User: A phenylalanine sits among the strand residues of this site, near a leucine. The target is an ATP synthase F1 complex delta/epsilon subunit N-terminal domain-containing protein from Actinomycetaceae, and the binder is a nanobody.

Target: MSKRLSIEVVNRTSTLWEGEADYVSIPALDGRLGVLPGRQPVLAVLNTGNVEVRGADPGGEVNISVSGGFASVDDDFVTVVVDEGTVI

Starting nanobody: EVQLVESGGGLVRAGGSLRLSCAASLRSSSLRINVMGWFRQDPGKEREFVAAILSSTSVTSYPDSVKGRFTISKDNARNAVYLQMNNLKPEDTAVYYCAVLVRDRGTGRSTLYWGQGTQVTVSS

Predicted starting complex, target first:
Amino acid sequence: MSKRLSIEVVNRTSTLWEGEADYVSIPALDGRLGVLPGRQPVLAVLNTGNVEVRGADPGGEVNISVSGGFASVDDDFVTVVVDEGTVI
Amino acid sequence: EVQLVESGGGLVRAGGSLRLSCAASLRSSSLRINVMGWFRQDPGKEREFVAAILSSTSVTSYPDSVKGRFTISKDNARNAVYLQMNNLKPEDTAVYYCAVLVRDRGTGRSTLYWGQGTQVTVSS
Repeated sequence: MSKRLSIEVVNRTSTLWEGEADYVSIPALDGRLGVLPGRQPVLAVLNTGNVEVRGADPGGEVNISVSGGFASVDDDFVTVVVDEGTVI
Repeated sequence: EVQLVESGGGLVRAGGSLRLSCAASLRSSSLRINVMGWFRQDPGKEREFVAAILSSTSVTSYPDSVKGRFTISKDNARNAVYLQMNNLKPEDTAVYYCAVLVRDRGTGRSTLYWGQGTQVTVSS
């Protein structure tokens, strides 16, 4: 049975995107971090690049350009906190 | 509602140490802190990530610029986060902001809260 991720992408003042998804790829400093449901907890420092959300509800495939910040993954909840970001 | 109070900044010579503190006040029992952390901002530059810690597991993260010199820690009972800054360099001069990611268990939504900032100045 496939589980879903709950994802929020936020900046200092607002939510840039939120939804459920099958998978998200995060541009971390150490390389891209792929997240599927069931991943152990992680905090990652963001590199400049795109957060790539697949199987997104809403949107299907969603890309968010980001620079700076961090991502946290815990209990299939993904929160991406950015300095700057734009939904493409 | 969440209020954050930072302290511990100041003027220090290069090579010195400072310890920053931040305490969060949560106004509702439905609120949970997920992540606590620190950012800093130089005049005329974008805010830069410095350190974060997961409240549930104590997993931490640092950028290379501070790794090995700064240590983040927490006290969940007091809703507090600390940043021990050692071997300070002039490049570390900035306003340091506490940031706390709070999840409302009733709605499932997260909100990022920021402190007012505390100045850290490192003289050569």

How do they meet?

Reply: All structures and effects on binding here are a prediction model's estimates, not measurements. Numbering runs sequentially along each chain, without an antibody scheme.

That phenylalanine, target F70, lies against binder V35, F39 and F49. The binder's CDR2 loop covers target P41 and L43, while CDR3 reaches target F77, T79 and the acidic E8 and E18. Each trial makes replacements in the working design, the best nanobody so far.

User: What do V35->Y, R109->S and S110->G do in the first trial?

Reply: Computed binding goes down, and the variant has no reliable placement. Tyrosine may crowd target F70, while the other replacements remove side chains that bond to target E18 and E8. Their effects cannot be separated.

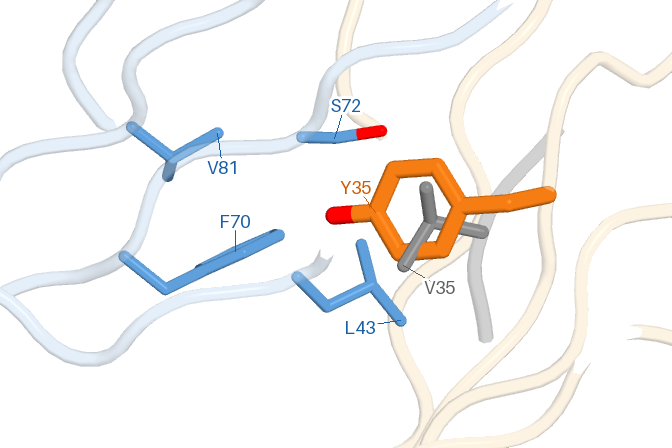
V35->Y, with the old side chain gray, the new one orange, and target L43, F70, S72 and V81 blue. Dashes in these pictures mark polar contacts in a single prediction; a bond that most other predictions lack is treated as absent in the text.

User: What about I53->R with G108->L?

Reply: The pair is predicted to be harmless but no help. Before and after, binder position 53 only grazes target L43, and 108 only grazes target E8. Some packing appears elsewhere, but the starting nanobody remains the working design.

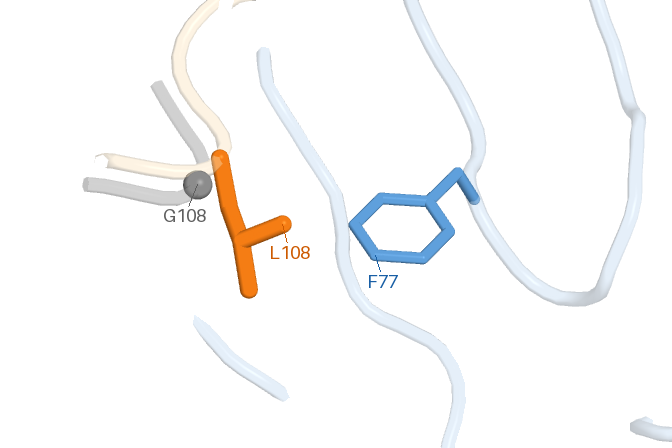
G108->L beside target F77.

User: And L54->Y, R103->F and R109->P together?

Reply: This variant is predicted to bind far worse, and its position is uncertain. The original residues pack against target L43 and F77 and form a salt bridge with target E18. Aromatic bulk, lost positive charge or proline's restricted backbone could each be responsible.

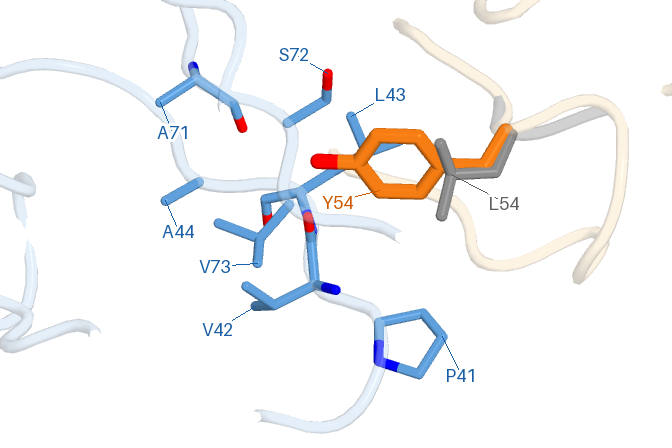
L54->Y laid onto the earlier pose, near target P41, L43 and S72.

User: How does a trial of V35->Y, L54->F and V59->P fare?

Reply: It is expected to be a much weaker binder. No dependable pose emerges, so crowding is only a guess: two rings replace smaller side chains that already reach target F70 and L43. Proline might also distort CDR2.

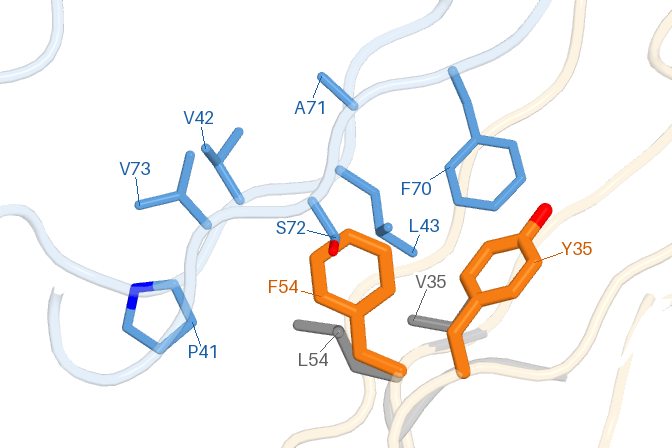
L54->F and V35->Y laid onto the earlier pose, with target P41, L43 and F70.

User: What happens with R109->K, S110->A and L112->V?

Reply: Computed binding goes up, and all three enter the working design. K109 keeps the salt bridge to target E18. A110 gives up serine's side-chain hydrogen bond to target E8 but keeps the backbone one. V112 rests against target V81, which leucine only brushed. Packing also grows at target R12, P41 and G69. The group may seat better while preserving its charge, though no single replacement can take the credit.

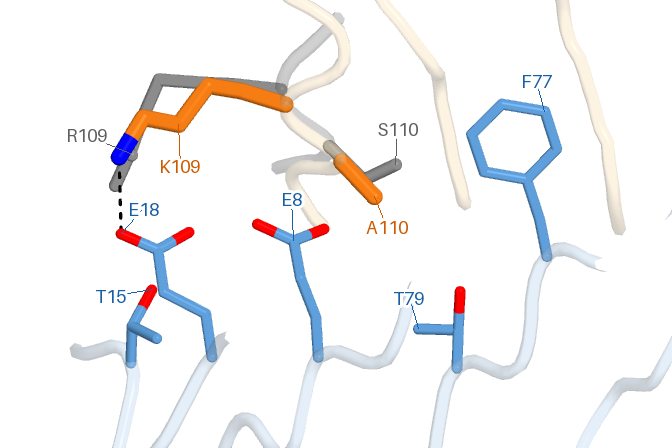
R109->K and S110->A, with target E8, T15 and E18.

User: And R103->F alone?

Reply: It is predicted to be harmful, so R103 stays. Both side chains lie against target F77, but binder R47 loses its packing with target R12. Arginine may suit this spot because it offers a hydrocarbon stem to the ring and a positive charge to an acidic neighbourhood.

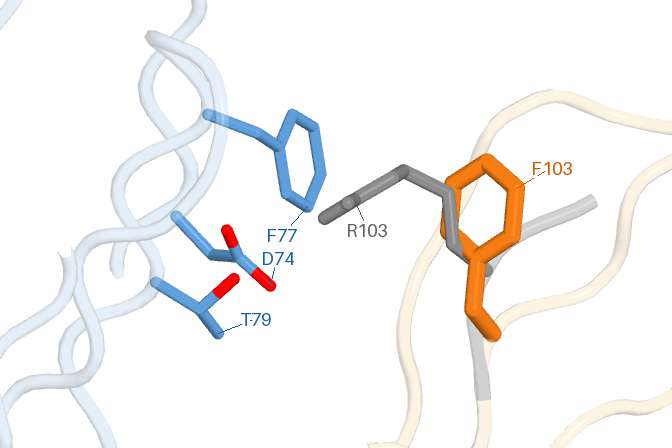
R103->F near target D74, F77 and T79.

User: What does L54->M do?

Reply: The variant is predicted to bind better, and M54 is carried forward. Like leucine in the working design, methionine touches target P41 and L43. Elsewhere, binder F39 gains packing with target G69, and binder R47 gains a backbone hydrogen bond to target D83. A flexible, unbranched chain may let the wider interface settle.

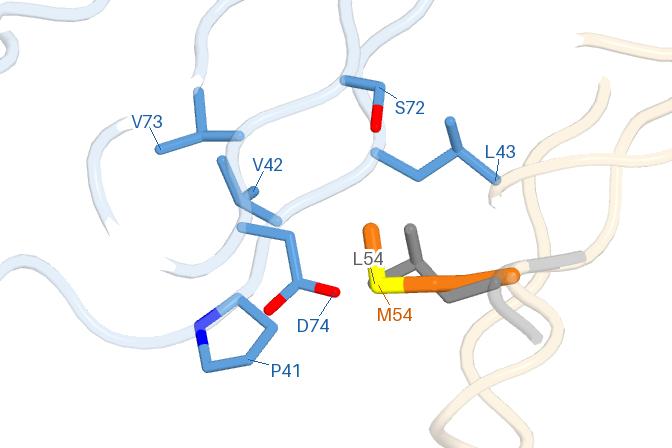
L54->M near target P41, L43 and D74.

User: How about R32->L, K109->S and V112->D?

Reply: Computed binding goes down sharply, with no trustworthy pose. R32 has no stable target contact, but K109 by now pairs with target E8 and E18 and hydrogen-bonds to target T15. Serine cannot supply that charge, and aspartate would put an acid against hydrophobic target V81. Either could be costly.

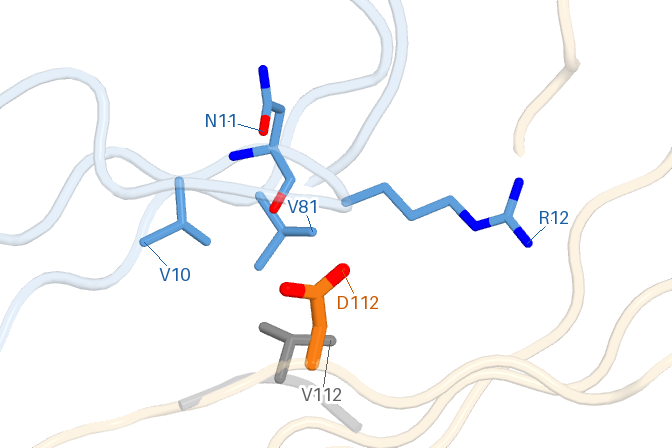
V112->D with target V10, R12 and V81.

User: What comes of L101->Q?

Reply: It scores far below the working design in the predictions. Glutamine keeps leucine's packing against target T79 and even adds a hydrogen bond to it, so the contacts do not readily explain the drop. Perhaps one bond fails to repay the cost of taking a polar amide out of water.

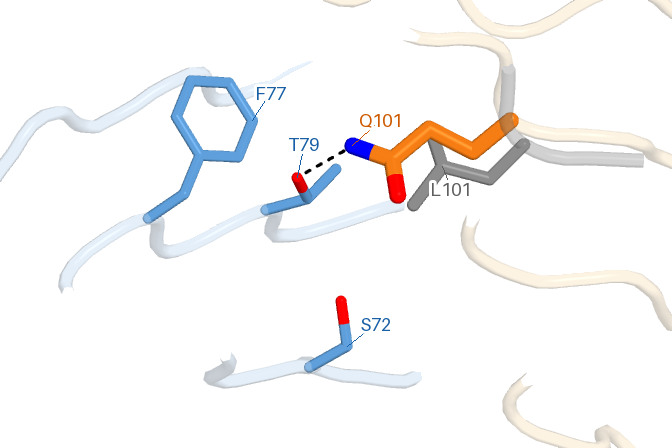
L101->Q beside target S72, F77 and T79.

User: And M54->F with A110->S?

Reply: The pair is predicted to be very harmful. F54 touches target V42 and L43 instead of P41 and L43, and binder T57 also loses target P41. Position 110 loses its backbone hydrogen bond to target E8. The rigid ring may displace the binder, although this trial does not isolate it.

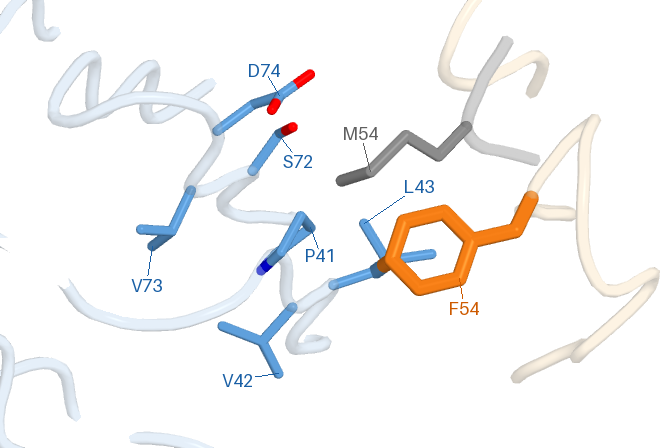
M54->F near target P41, V42 and L43.

User: How does K109->W fare?

Reply: The result is expected to be a far weaker binder. Tryptophan spreads over target S6, I7, E8 and E18, but forfeits lysine's salt bridges and its hydrogen bond to target T15. Hydrogen bonds to target D83 and L43 disappear too. This acidic patch seems to value positive charge over covered surface.

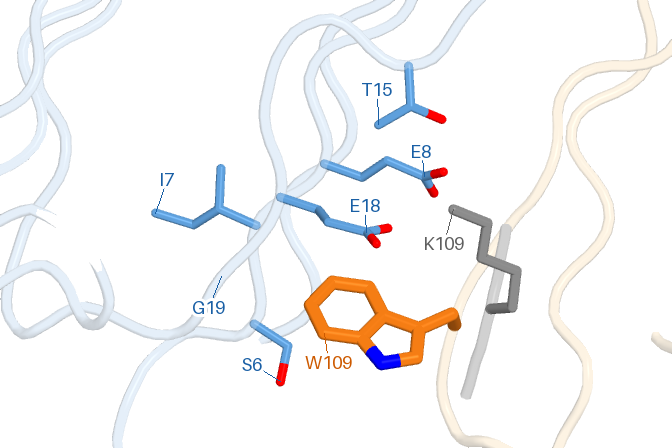
K109->W with target S6, I7, E8, T15 and E18.

User: What about M54->T?

Reply: Computed binding goes down steeply. Threonine still reaches target L43, but neither it nor binder T57 packs against target P41, and binder S61 loses its hydrogen bond to the target L43 backbone. Threonine is probably too short and polar here. Since the variants with rings at 54 also fare badly, shape seems to matter alongside reach.

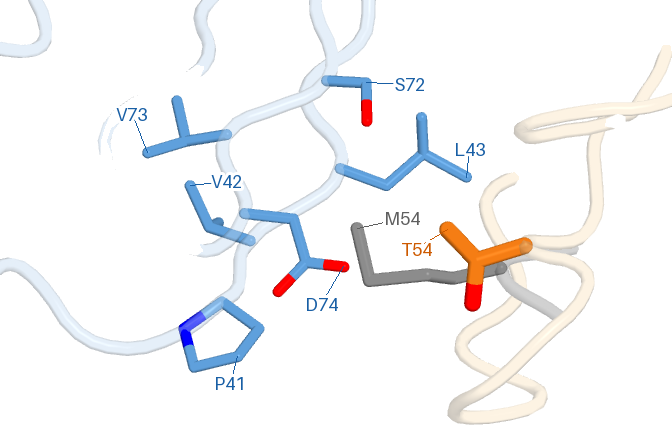
M54->T near target P41, V42 and L43.

User: And V59->I?

Reply: It is predicted to be helpful and joins the working design. Valine only skims target L43, whereas isoleucine packs against target P41. The extra carbon plausibly extends the hydrophobic cover over the proline ring.

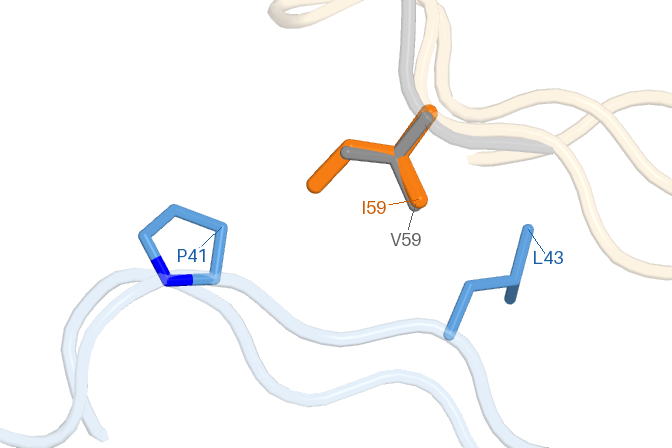
V59->I beside target P41 and L43.

User: What do N34->T and G108->H do?

Reply: This variant is expected to be a stronger binder, so both are kept. Position 34 has no lasting target contact either way. H108 lies against target F77, which glycine hardly reaches, and binder R103 gains a salt bridge to target E8 and a hydrogen bond to target T79. Histidine may help organize CDR3, but an indirect contribution from T34 remains possible.

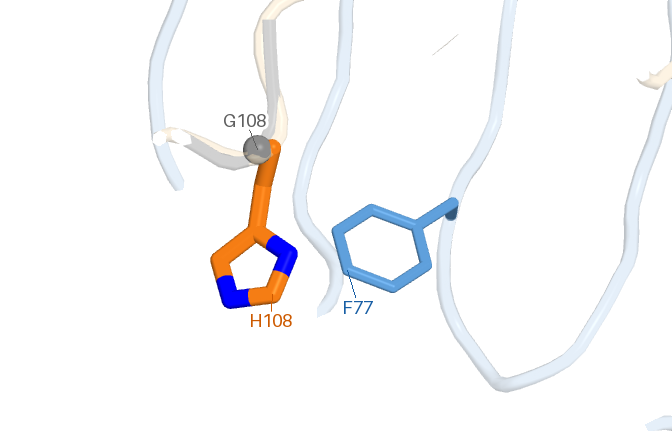
G108->H beside target F77.

User: What happens with A52->I, R103->I and A110->P?

Reply: The variant is predicted to bind much worse and cannot be placed with confidence. I52 may crowd target L43, and I103 cannot make arginine's polar bonds to target E8 and T79. Proline lacks a backbone NH, which probably rules out the bond from position 110 to target E8.

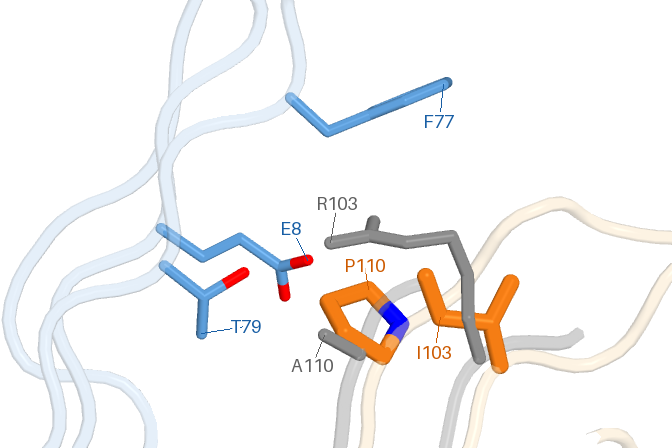
A110->P and R103->I laid onto the earlier pose, with target E8, F77 and T79.

User: And S29->F, T57->G and A110->S?

Reply: In the predictions, this trial scores below the working design. Position 29 still makes no consistent contact, and G57 loses threonine's packing against target P41. S110 adds a side-chain hydrogen bond to target E8, but binder R103 loses its bonds to target E8 and T79, and binder S56 loses its bond to target D74. Glycine may loosen CDR2, or serine may compete with R103.

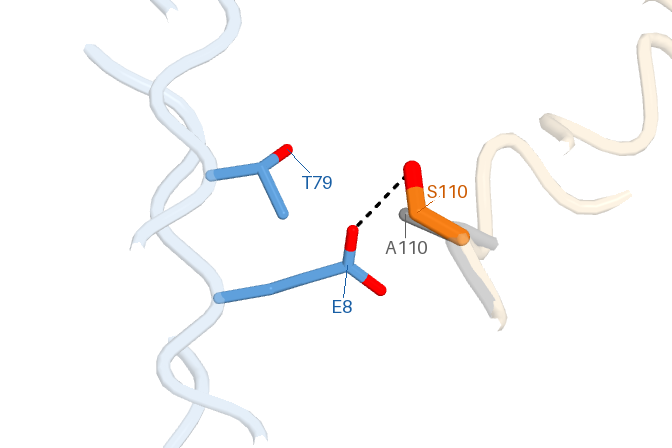
A110->S with target E8 and T79.

User: Which design comes out best overall?

Reply: The one carrying N34->T, L54->M, V59->I, G108->H, R109->K, S110->A and L112->V. It is predicted to bind far better than the start, with a confidently modelled interface.

Final nanobody: EVQLVESGGGLVRAGGSLRLSCAASLRSSSLRITVMGWFRQDPGKEREFVAAIMSSTSITSYPDSVKGRFTISKDNARNAVYLQMNNLKPEDTAVYYCAVLVRDRGTHKATVYWGQGTQVTVSS

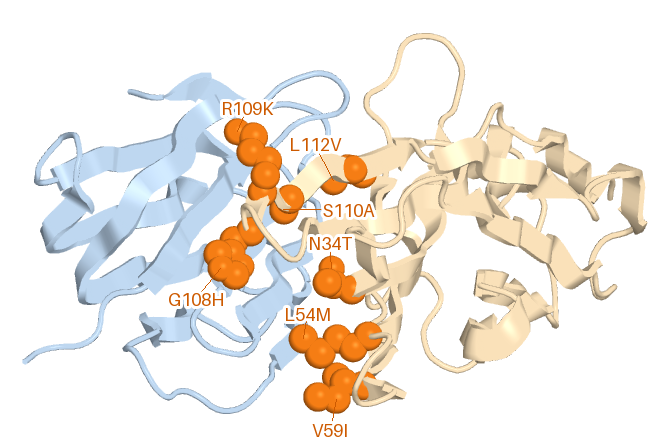
The whole final complex, with the target pale blue, the binder pale orange, and side chains that differ from the start as orange spheres.

User: So what does this target want from a binder?

Reply: The predictions favor closely fitted hydrophobic cover. Binder V35, F39 and F49 surround target F70, small A52 and S61 meet target L43, and M54, T57 and I59 meet target P41. Single replacements support flexible methionine at 54, isoleucine at 59, and nonpolar leucine at 101 against target T79.

Near target E8 and E18, they favor positive side chains at binder 103 and 109. With less certainty, since these arrive in groups, they also favor histidine at 108 against target F77, alanine at 110 with its backbone bonded to target E8, and valine at 112 against target V81.

They disfavor trading either positive charge for an aromatic ring, or placing threonine at binder 54 or glutamine at 101. Combined replacements also caution against rings at 35 and 54, prolines in the contacting loops, glycine at 57 and an acid at 112.